The binder, an antibody Fv, covered a helical face of the flagellar protein FliT from Limnobacter, where a hydrophobic patch of leucine, valine and tyrosine is bordered by charged and polar side chains.

Target sequence: MNQFRPEPDAHPVIALYAQIAEQAARLLRSAQQSQWDEFALQEQQFSQLVQSLNNYPEDPQTLTESEILLRTVYLRQIMNDNDQTHQLVKLRTDELERALVLQNNADRLEKGYGE

Starting Fv: VH: DVQLQESGPSLVKPSQTLSLTCSVTGDSITSPWRSWIRKFPGNRLEYMGYVNSAGIANYNPSLKSRISITRDTSKNQYYLDLNSVTTEDTATYYCANILHEYWGQGTLVTVSA VL: DIVLTQSPATLSVTPGNSVSLSCRASQSIDKLLHWYQQKSHESPRLLIKAATTLHSGIPSRFSGSGSGTDFTLSINSVETEDFGMYFCQQLENLPYTFGGGTKLEIK

Predicted starting complex, target first:
Amino acid sequence: MNQFRPEPDAHPVIALYAQIAEQAARLLRSAQQSQWDEFALQEQQFSQLVQSLNNYPEDPQTLTESEILLRTVYLRQIMNDNDQTHQLVKLRTDELERALVLQNNADRLEKGYGE
Amino acid sequence: DVQLQESGPSLVKPSQTLSLTCSVTGDSITSPWRSWIRKFPGNRLEYMGYVNSAGIANYNPSLKSRISITRDTSKNQYYLDLNSVTTEDTATYYCANILHEYWGQGTLVTVSA
Amino acid sequence: DIVLTQSPATLSVTPGNSVSLSCRASQSIDKLLHWYQQKSHESPRLLIKAATTLHSGIPSRFSGSGSGTDFTLSINSVETEDFGMYFCQQLENLPYTFGGGTKLEIK
């Protein structure tokens, strides 16, 4: 009666997509909490994980239909998290640029007679 | 085979915290990310959120001030805490994998004075 | 949040006839839509994944079509065990919302 249907271990590239998705979520959480030192370290780790995708051929003939769908779900989550993170990084960059302008103006006023 | 089973109290008083456990067996084959879903008496399904294998959760904004989804990797258990419940939180609660291919049997939680 | 609208709310059918159930999304969800059946006192049962892919163990009389915003679940020659609730769910963006359901009942 019961047909044996062993589910194979997930293809290693699917585990890699999950790790990339988890790292994208860490980046977003750190950006939301203004933990920029931790963000910088996490960005290096994110880049290394993405580079590891080069170890897998484009034609993964061994992926099941569920694995293909899971990869698509992970990619959507990565894209959504990265879009939000990029928005927060842009806000931080704009804030730093304004702070630099304000400091340069304060430095010029303090120097008063030199410049 | 992956099996999920919800456990916890079936009756909770208003203003208390609803706490449920999802116990998972046979998890080596599927993603370790786990979702919580609930079904209200009127046949309305609500996605509550998930937790990933790094312990990072994402919540339905409608619940974000009251909900916590966590995990214990050593026990292969996933937890739902819903604070400050009202009778509107009476529902059957399910855990599922991220693709929602495997669901627990569900546990009915009634919130009543 | 992405809203899924299912129609009709109730569908009465004589066994042996064919039916179609509609799910419409408030924005494009590509093909990231699941269909479920739920009978009384049971957990949801996945029927169709990614709009068109029949889940393992589901009878071939079930099929799905559509992409973008307009999706259809078709049941060819409805059998008595098919009566119950049917839900769609999108997996495009969090929260992964569900439709309001269609009740399939005997005519």
């Amino acid at each position: 009666m019961n047909q044996f249907r062993p589910e194979p271990d997930a293809h290693p590239v699917i585990a890699l997509y999950a790790q990339i998705a988890e790292q994208a979520a860490r980046l977003l959480r750190s950006a939301q909490q203004s933990q920029w030192d931790e963000f910088a370290l996490q960005e290096q780790q994110f880049s290394q994980l993405v580079q590891s995708l080069n170890n897998y051929p484009e034609d993964p003939q061994t992926l099941t239909e569920s694995e293909i769908l899971l990869r698509t779900v992970y990619l959507r989550q990565i894209m959504n998290d990265n879009d939000q993170t990029h928005q927060l990084v842009k806000l931080r960059t704009d804030e730093l640029e304004r702070a630099l302008v304000l400091q340069n103006n304060a430095d010029r006023l303090e120097k008063g007679y030199g410049e | 085979d992956v099996q999920l089973q919800e456990s916890g109290p079936s009756l909770v008083k208003p203003s208390q915290t609803l706490s449920l456990t999802c116990s998972v067996t046979g998890d080596s084959i599927t993603s370790p990310w786990r979702s919580w879903i609930r079904k209200f008496p009127g046949n309305r399904l609500e996605y509550m959120g998930y937790v990933n294998s790094a312990g990072i959760a994402n919540y339905n904004p409608s619940l974000k001030s009251r909900i916590s989804i966590t995990r214990d990797t050593s026990k292969n258990q996933y937890y739902l805490d819903l604070n400050s419940v009202t009778t509107e939180d009476t529902a059957t609660y399910y855990c599922a994998n991220i693709l929602h291919e495997y669901w627990g049997q569900g546990t009915l939680v009634t919130v009543s004075a | 949040d992405i809203v899924l609208t299912q129609s009709p709310a109730t569908l009465s059918v004589t066994p042996g006839n064919s039916v179609s159930l509609s799910c419409r999304a408030s924005q494009s969800i590509d093909k990231l839509l699941h269909w479920y059946q739920q009978k009384s006192h049971e957990s949801p049962r996945l029927l169709i994944k990614a709009a068109t892919t029949l889940h393992s163990g589901i009878p071939s009389r079930f099929s799905g079509s559509g992409s973008g915003t307009d999706f259809t679940l078709s049941i060819n020659s409805v059998e008595t065990e098919d009566f119950g609730m049917y839900f769609c769910q999108q997996l495009e963006n969090l929260p992964y919302t569900f439709g309001g359901g269609t009740k399939l009942e005997i005519k």

All structures and binding outcomes were computational predictions, and none was measured. Numbering is sequential along each chain. Binder residues are marked VH or VL, and unmarked residues belong to FliT. Each mutant was compared with the template, the best design up to that point.

## Mutant 1

VL E92W replaced a CDR-L3 glutamate that lay against R76 and formed a salt bridge with it. The replacement was predicted to be advantageous and became part of the template. The tryptophan rested against R76 and made a backbone hydrogen bond to it, while VL N93 gained a hydrogen bond to the same arginine. Aromatic rings pair well with arginine, which may have outweighed the lost salt bridge.

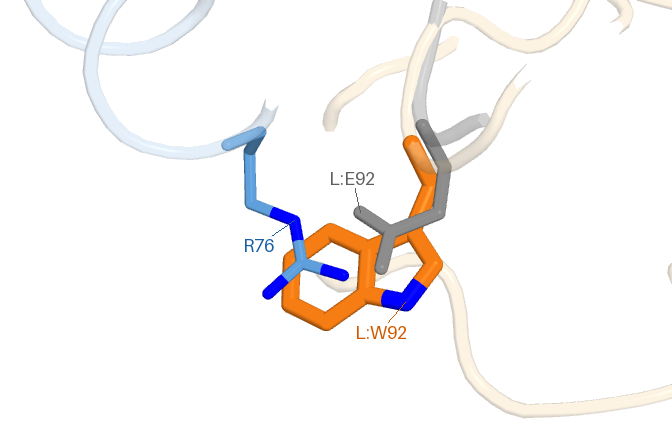
VL E92W beside R76, with the old side chain gray, the new one orange and target residues blue. Dashes in these pictures mark polar contacts in a single prediction; the text counts only contacts that most of the models share.

## Mutant 2

In VL L32V+A50G+L94I, the CDR-L1 leucine had leaned on T72, while VL A50 and VL L94 had only grazed L69 and N80, respectively. Prediction found the combination advantageous, and all three replacements were carried forward. The new residues made only light contacts, but VH I98 settled against L70 and Y74, and VH E101 lost its hydrogen bond to S66. Smaller side chains may have let CDR-H3 sit closer, although no replacement could be credited individually.

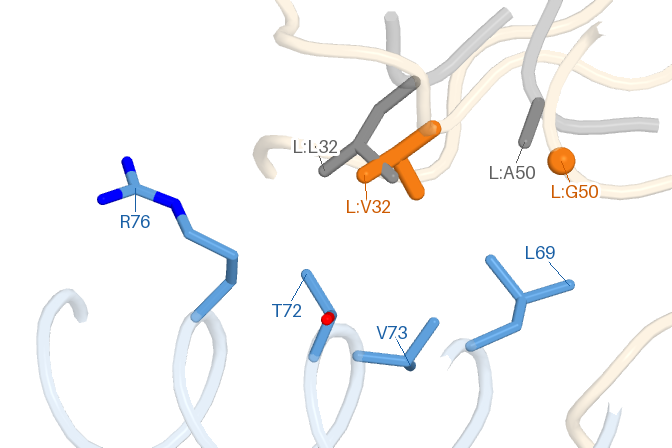
VL L32V+A50G near L69, T72, V73 and R76.

## Mutant 3

VH S28E+S53D with VL L91I altered a serine without steady contact, a CDR-H2 serine hydrogen-bonded to E22, and a leucine skimming V73. The set was predicted to be tolerated, with no clear gain, so the template stayed. VH D53 bonded to E22 through its backbone but brought like charges together. New hydrogen bonds from VH Y50 and VH N58 to Q77 perhaps offset this and the loosening of VH I98.

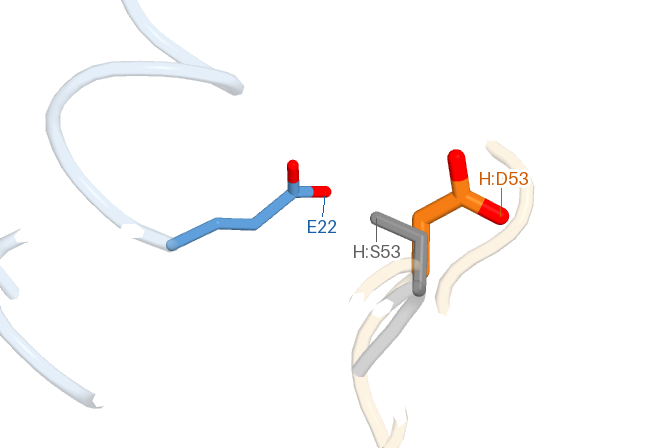
VH S53D beside E22.

## Mutant 4

VL G50Y put a large ring in CDR-L2, where glycine had brushed L69. It was predicted to be damaging. The tyrosine pressed against L69, but VH I98 left L70 and Y74, suggesting that bulk here propped the hydrophobic surfaces apart.

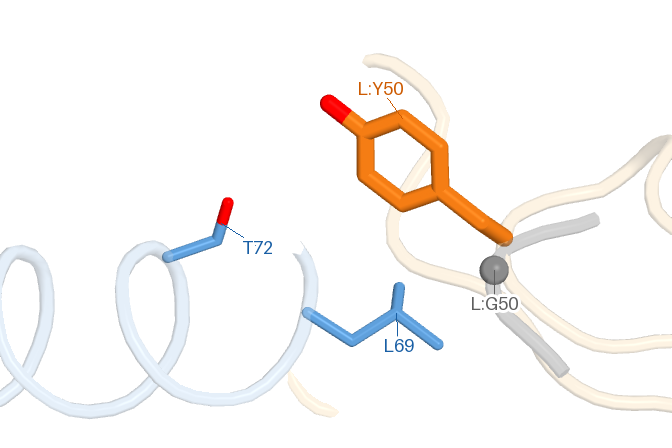
VL G50Y near L69 and T72.

## Mutant 5

VH R34T with VL V32S+W92N replaced an arginine with no steady contact, a valine lightly touching L69, T72 and V73, and the tryptophan on R76. The predicted effect was damaging. VL N92 kept the backbone hydrogen bond without covering R76, and VL S32 only grazed T72. Lost nonpolar surface was a plausible cause, though the replacements were not separated.

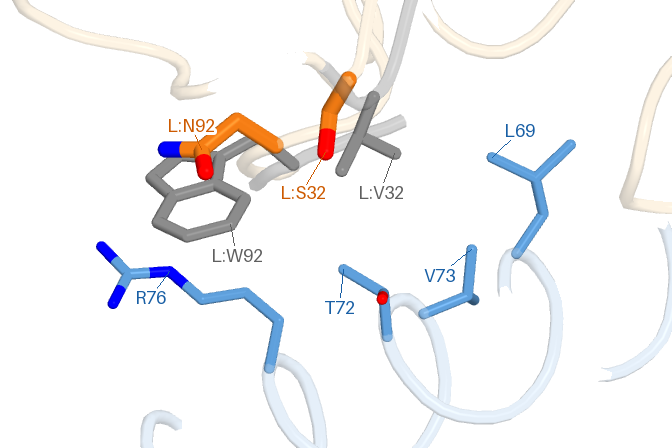
VL V32S+W92N with L69, T72, V73 and R76.

## Mutant 6

VH G26T changed a CDR-H1 glycine that had no lasting target contact. It was predicted to be tolerated and was not adopted. The threonine also stayed clear of FliT, and a new contact between VH I29 and D9 apparently added little.

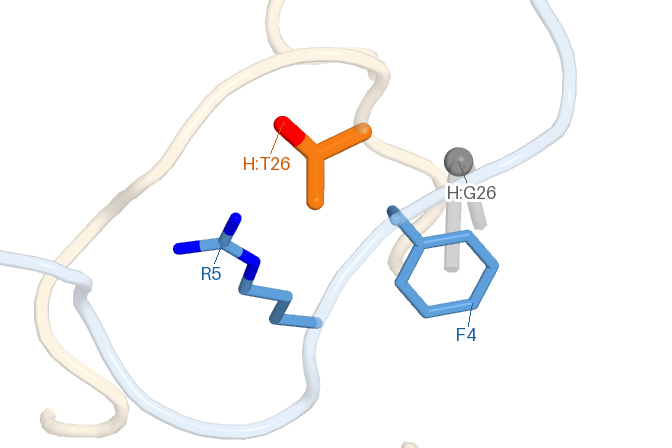
VH G26T near F4 and R5.

## Mutant 7

VH I98V with VL H34Y+N93L involved the CDR-H3 isoleucine seated on L70, V73 and Y74, a histidine grazing L69, and an asparagine hydrogen-bonded to R76 and N80. This mutant was predicted to be severely damaging. The shorter valine no longer reached the patch, leucine could not make the side-chain hydrogen bonds, and VH L99 left L69. Any of these losses could have contributed.

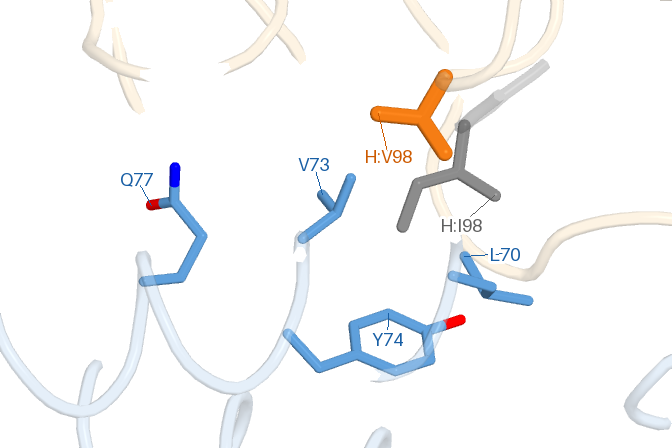
VH I98V facing L70, V73, Y74 and Q77.

## Mutant 8

VL G50A+W92E+I94L restored three starting residues at positions that lightly met L69, covered R76 and brushed N80, respectively. The reversal was strongly damaging in the prediction. VL L94 reached Q77, but VL E92 kept only a backbone hydrogen bond to R76, and VH I98 lost L70 and Y74. This was consistent with the earlier value of tryptophan at VL 92.

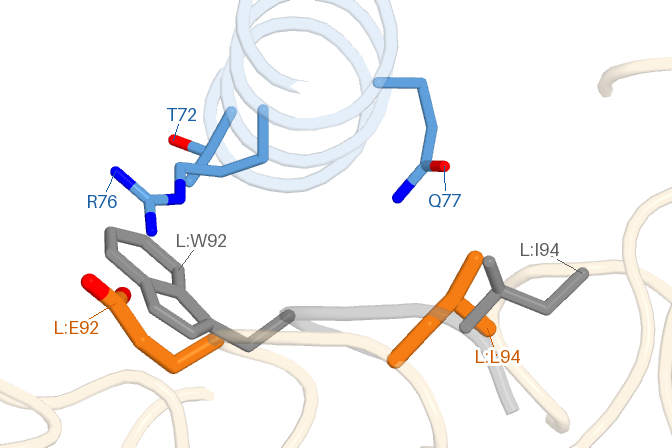
VL W92E+I94L with T72, R76 and Q77.

## Mutant 9

VL T53N exchanged a CDR-L2 threonine that just reached E65. Predicted to be tolerated, it left the template unchanged. Asparagine lay more closely against E65, but contact at this polar edge was probably worth little.

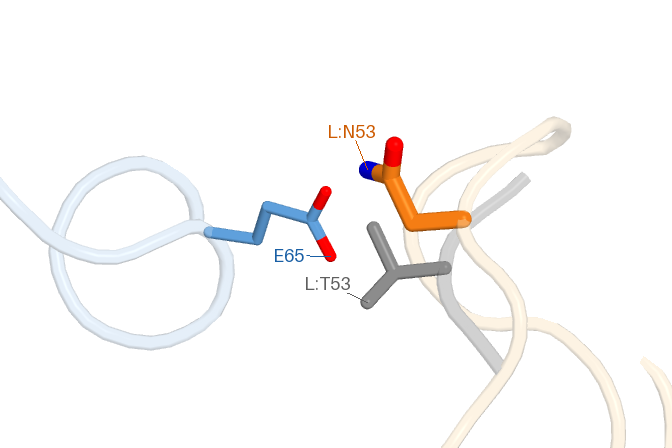
VL T53N beside E65.

## Mutant 10

VL L91P replaced the CDR-L3 leucine in marginal contact with V73. A severely damaging effect was predicted. Proline still skimmed V73, but the Fv shifted and VH I98 came away from L70 and Y74. The constrained proline backbone may have distorted the loop.

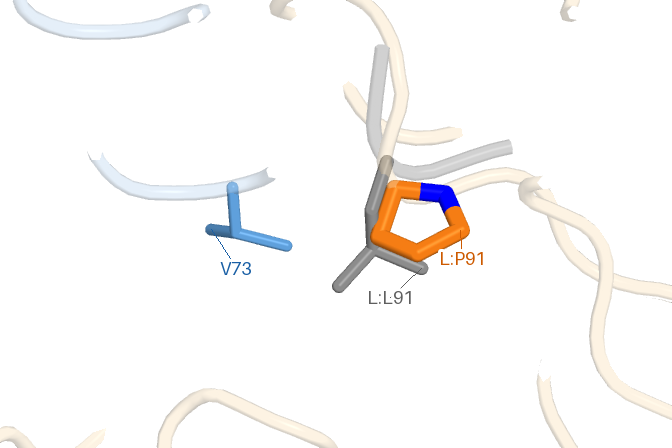
VL L91P beside V73.

## Mutant 11

VH T30P altered a CDR-H1 threonine with no consistent target contact. The replacement was predicted to be tolerated, and the template stood. Proline met E7, in an N-terminal stretch that seemed to contribute little.

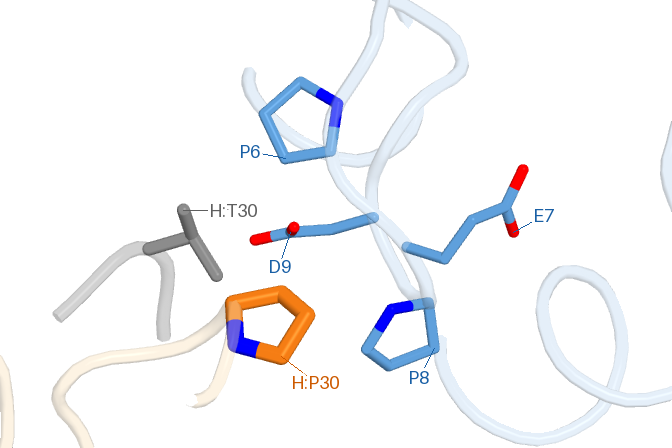
VH T30P near P6, E7, P8 and D9.

## Mutant 12

VH G26K introduced a positive charge where glycine had not engaged FliT. It was tolerated in the prediction and was not retained. Lysine made no steady contact either, so it probably faced solvent. Added contacts of VH L99 with V73 and VL W92 with T72 brought no evident benefit.

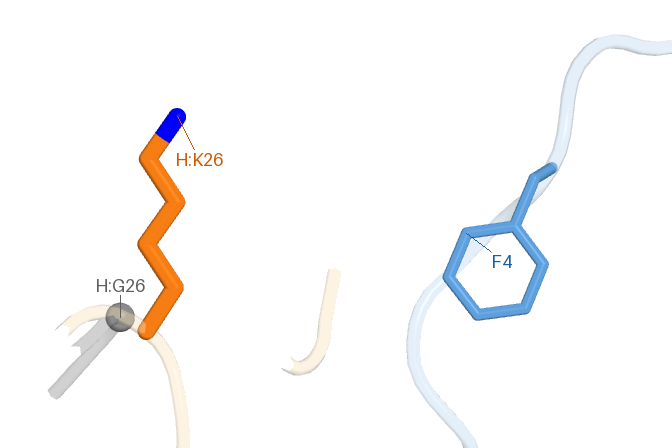
VH G26K near F4.

## Mutant 13

VH S31V+W33M+I98H replaced a serine grazing Y74, the CDR-H1 tryptophan lying against A21, Y74 and Q77, and the isoleucine on the hydrophobic patch. Together they were predicted to be damaging. The Fv moved, methionine only brushed Q77, and histidine held L70 but not V73 or Y74. A new contact between VH P32 and Y74 apparently could not make up for the lost coverage.

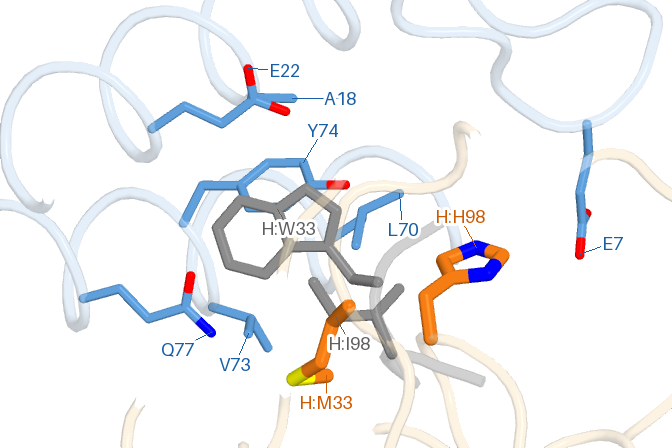
VH W33M+I98H with A18, E22, L70, V73, Y74 and Q77.

## Mutant 14

VH S53G removed the side chain of the serine hydrogen-bonded to E22. This was predicted to be advantageous, and the mutant became the template. The Fv repositioned, and glycine bonded to E22 through its backbone. Its small size and flexibility may have let CDR-H2 fit better around the carboxylate.

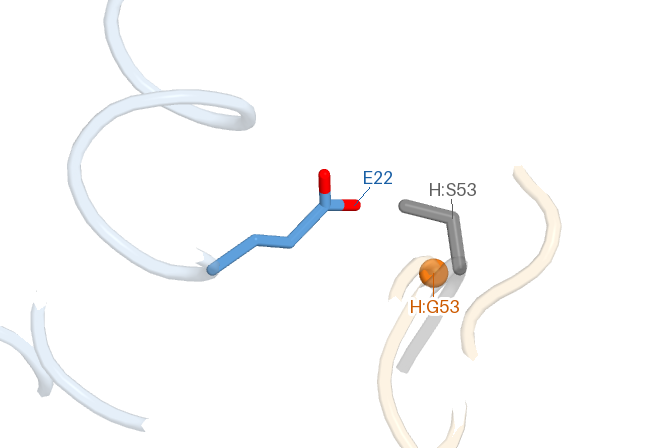
VH S53G beside E22.

## Mutant 15

VL L91W enlarged the leucine that skimmed V73. The prediction was that this would be damaging. Tryptophan made firmer contact with V73, but the Fv shifted, and despite gains elsewhere, VH Y50 no longer lay against Q77, nor VL K49 against L69. The ring was probably too large for the site.

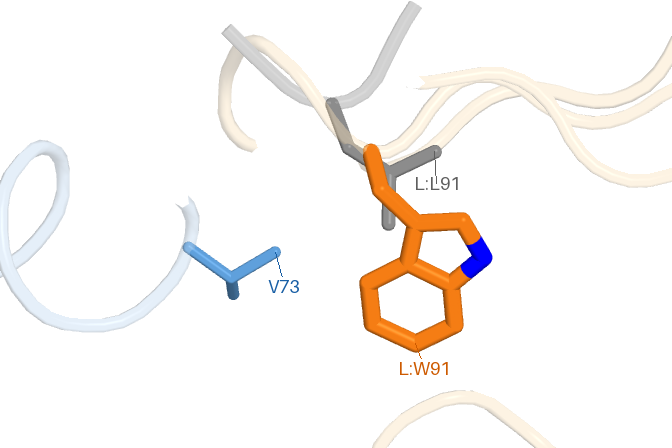
VL L91W beside V73.

## Mutant 16

VL L91Y placed a different aromatic residue at the same lightly touching position. It was predicted to be damaging. Tyrosine only grazed V73, and the contacts offered no explanation. With the proline and tryptophan results, this suggested that leucine helped to shape the loop.

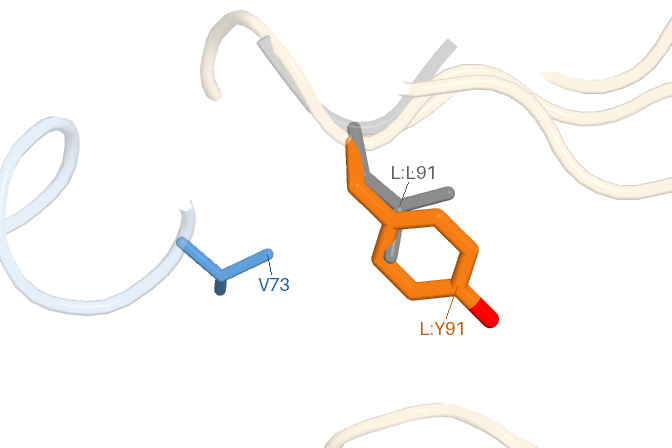
VL L91Y beside V73.

## Mutant 17

VL Y96G removed a CDR-L3 tyrosine hydrogen-bonded to Q77. The loss was predicted to be tolerated, but glycine was not carried forward. It made no steady contact, and VH I98 left L70 and Y74 as the Fv moved. New hydrogen bonds from VH Y50 to Q77 and VH S31 to Y74 may have compensated.

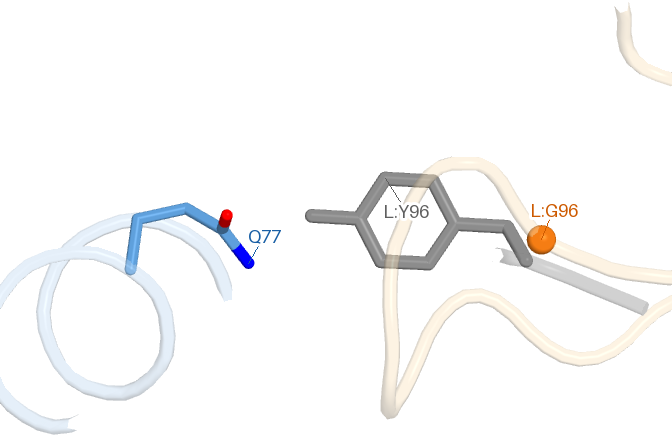
VL Y96G beside Q77.

## Mutant 18

VH S31Y+N58G with VL Y96F changed a serine near Y74, an asparagine brushing N80 and D81, and the tyrosine bonded to Q77. The combination was predicted to be damaging. VH Y31 grazed R5 and E7, VH G58 made no steady contact, and VL F96 lacked the bonding hydroxyl. In the shifted complex, VH Y50 lost Q77 and VH I98 lost Y74. Since VL Y96G had been tolerated, the missing hydroxyl was unlikely to be the whole cause.

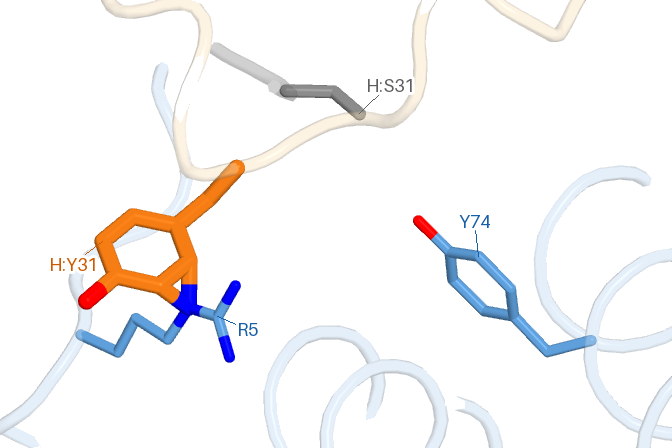
VH S31Y near R5 and Y74.

## Final design and target preferences

Mutant 14 was the best design overall, carrying VH S53G and VL L32V+A50G+E92W+L94I. Its interface was modelled with confidence and was predicted to be far better than that of the starting Fv.

Final Fv: VH: DVQLQESGPSLVKPSQTLSLTCSVTGDSITSPWRSWIRKFPGNRLEYMGYVNGAGIANYNPSLKSRISITRDTSKNQYYLDLNSVTTEDTATYYCANILHEYWGQGTLVTVSA VL: DIVLTQSPATLSVTPGNSVSLSCRASQSIDKVLHWYQQKSHESPRLLIKGATTLHSGIPSRFSGSGSGTDFTLSINSVETEDFGMYFCQQLWNIPYTFGGGTKLEIK

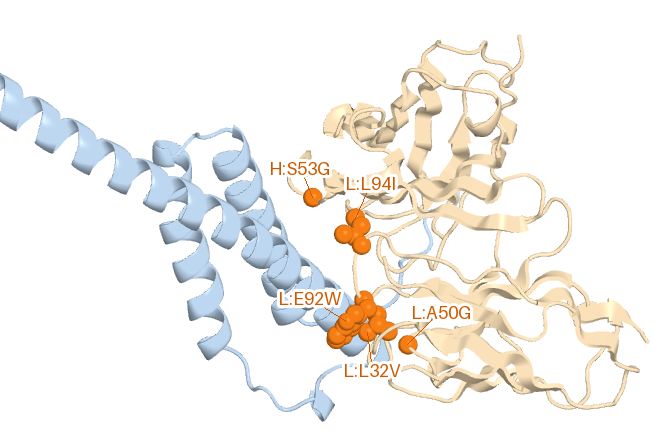
The final complex, with FliT pale blue, the Fv pale orange and side chains differing from the start as orange spheres.

The predictions favored a nonpolar center, with aliphatic VH I98 and VH L99 covering L69, L70 and Y74, and aromatic VH W33 spanning A21, E22, Y74 and Q77. At R76 they preferred tryptophan to glutamate at VL 92, alongside a hydrogen-bonding asparagine at VL 93. At E22 they preferred glycine at VH 53, bonding through its backbone. Around the rim, VH I56 covered A25, R26 and R29, while VL K49, VL T53 and VL Y96 hydrogen-bonded to S66, E65 and Q77, respectively, although the last two could be replaced.

The predictions disfavored bulk at VL 50, proline or aromatic residues at VL 91, and combinations that replaced VH W33, VH I98 or VL W92. Replacements at VH 26 and VH 30, facing the N-terminus of FliT, offered no predicted gain.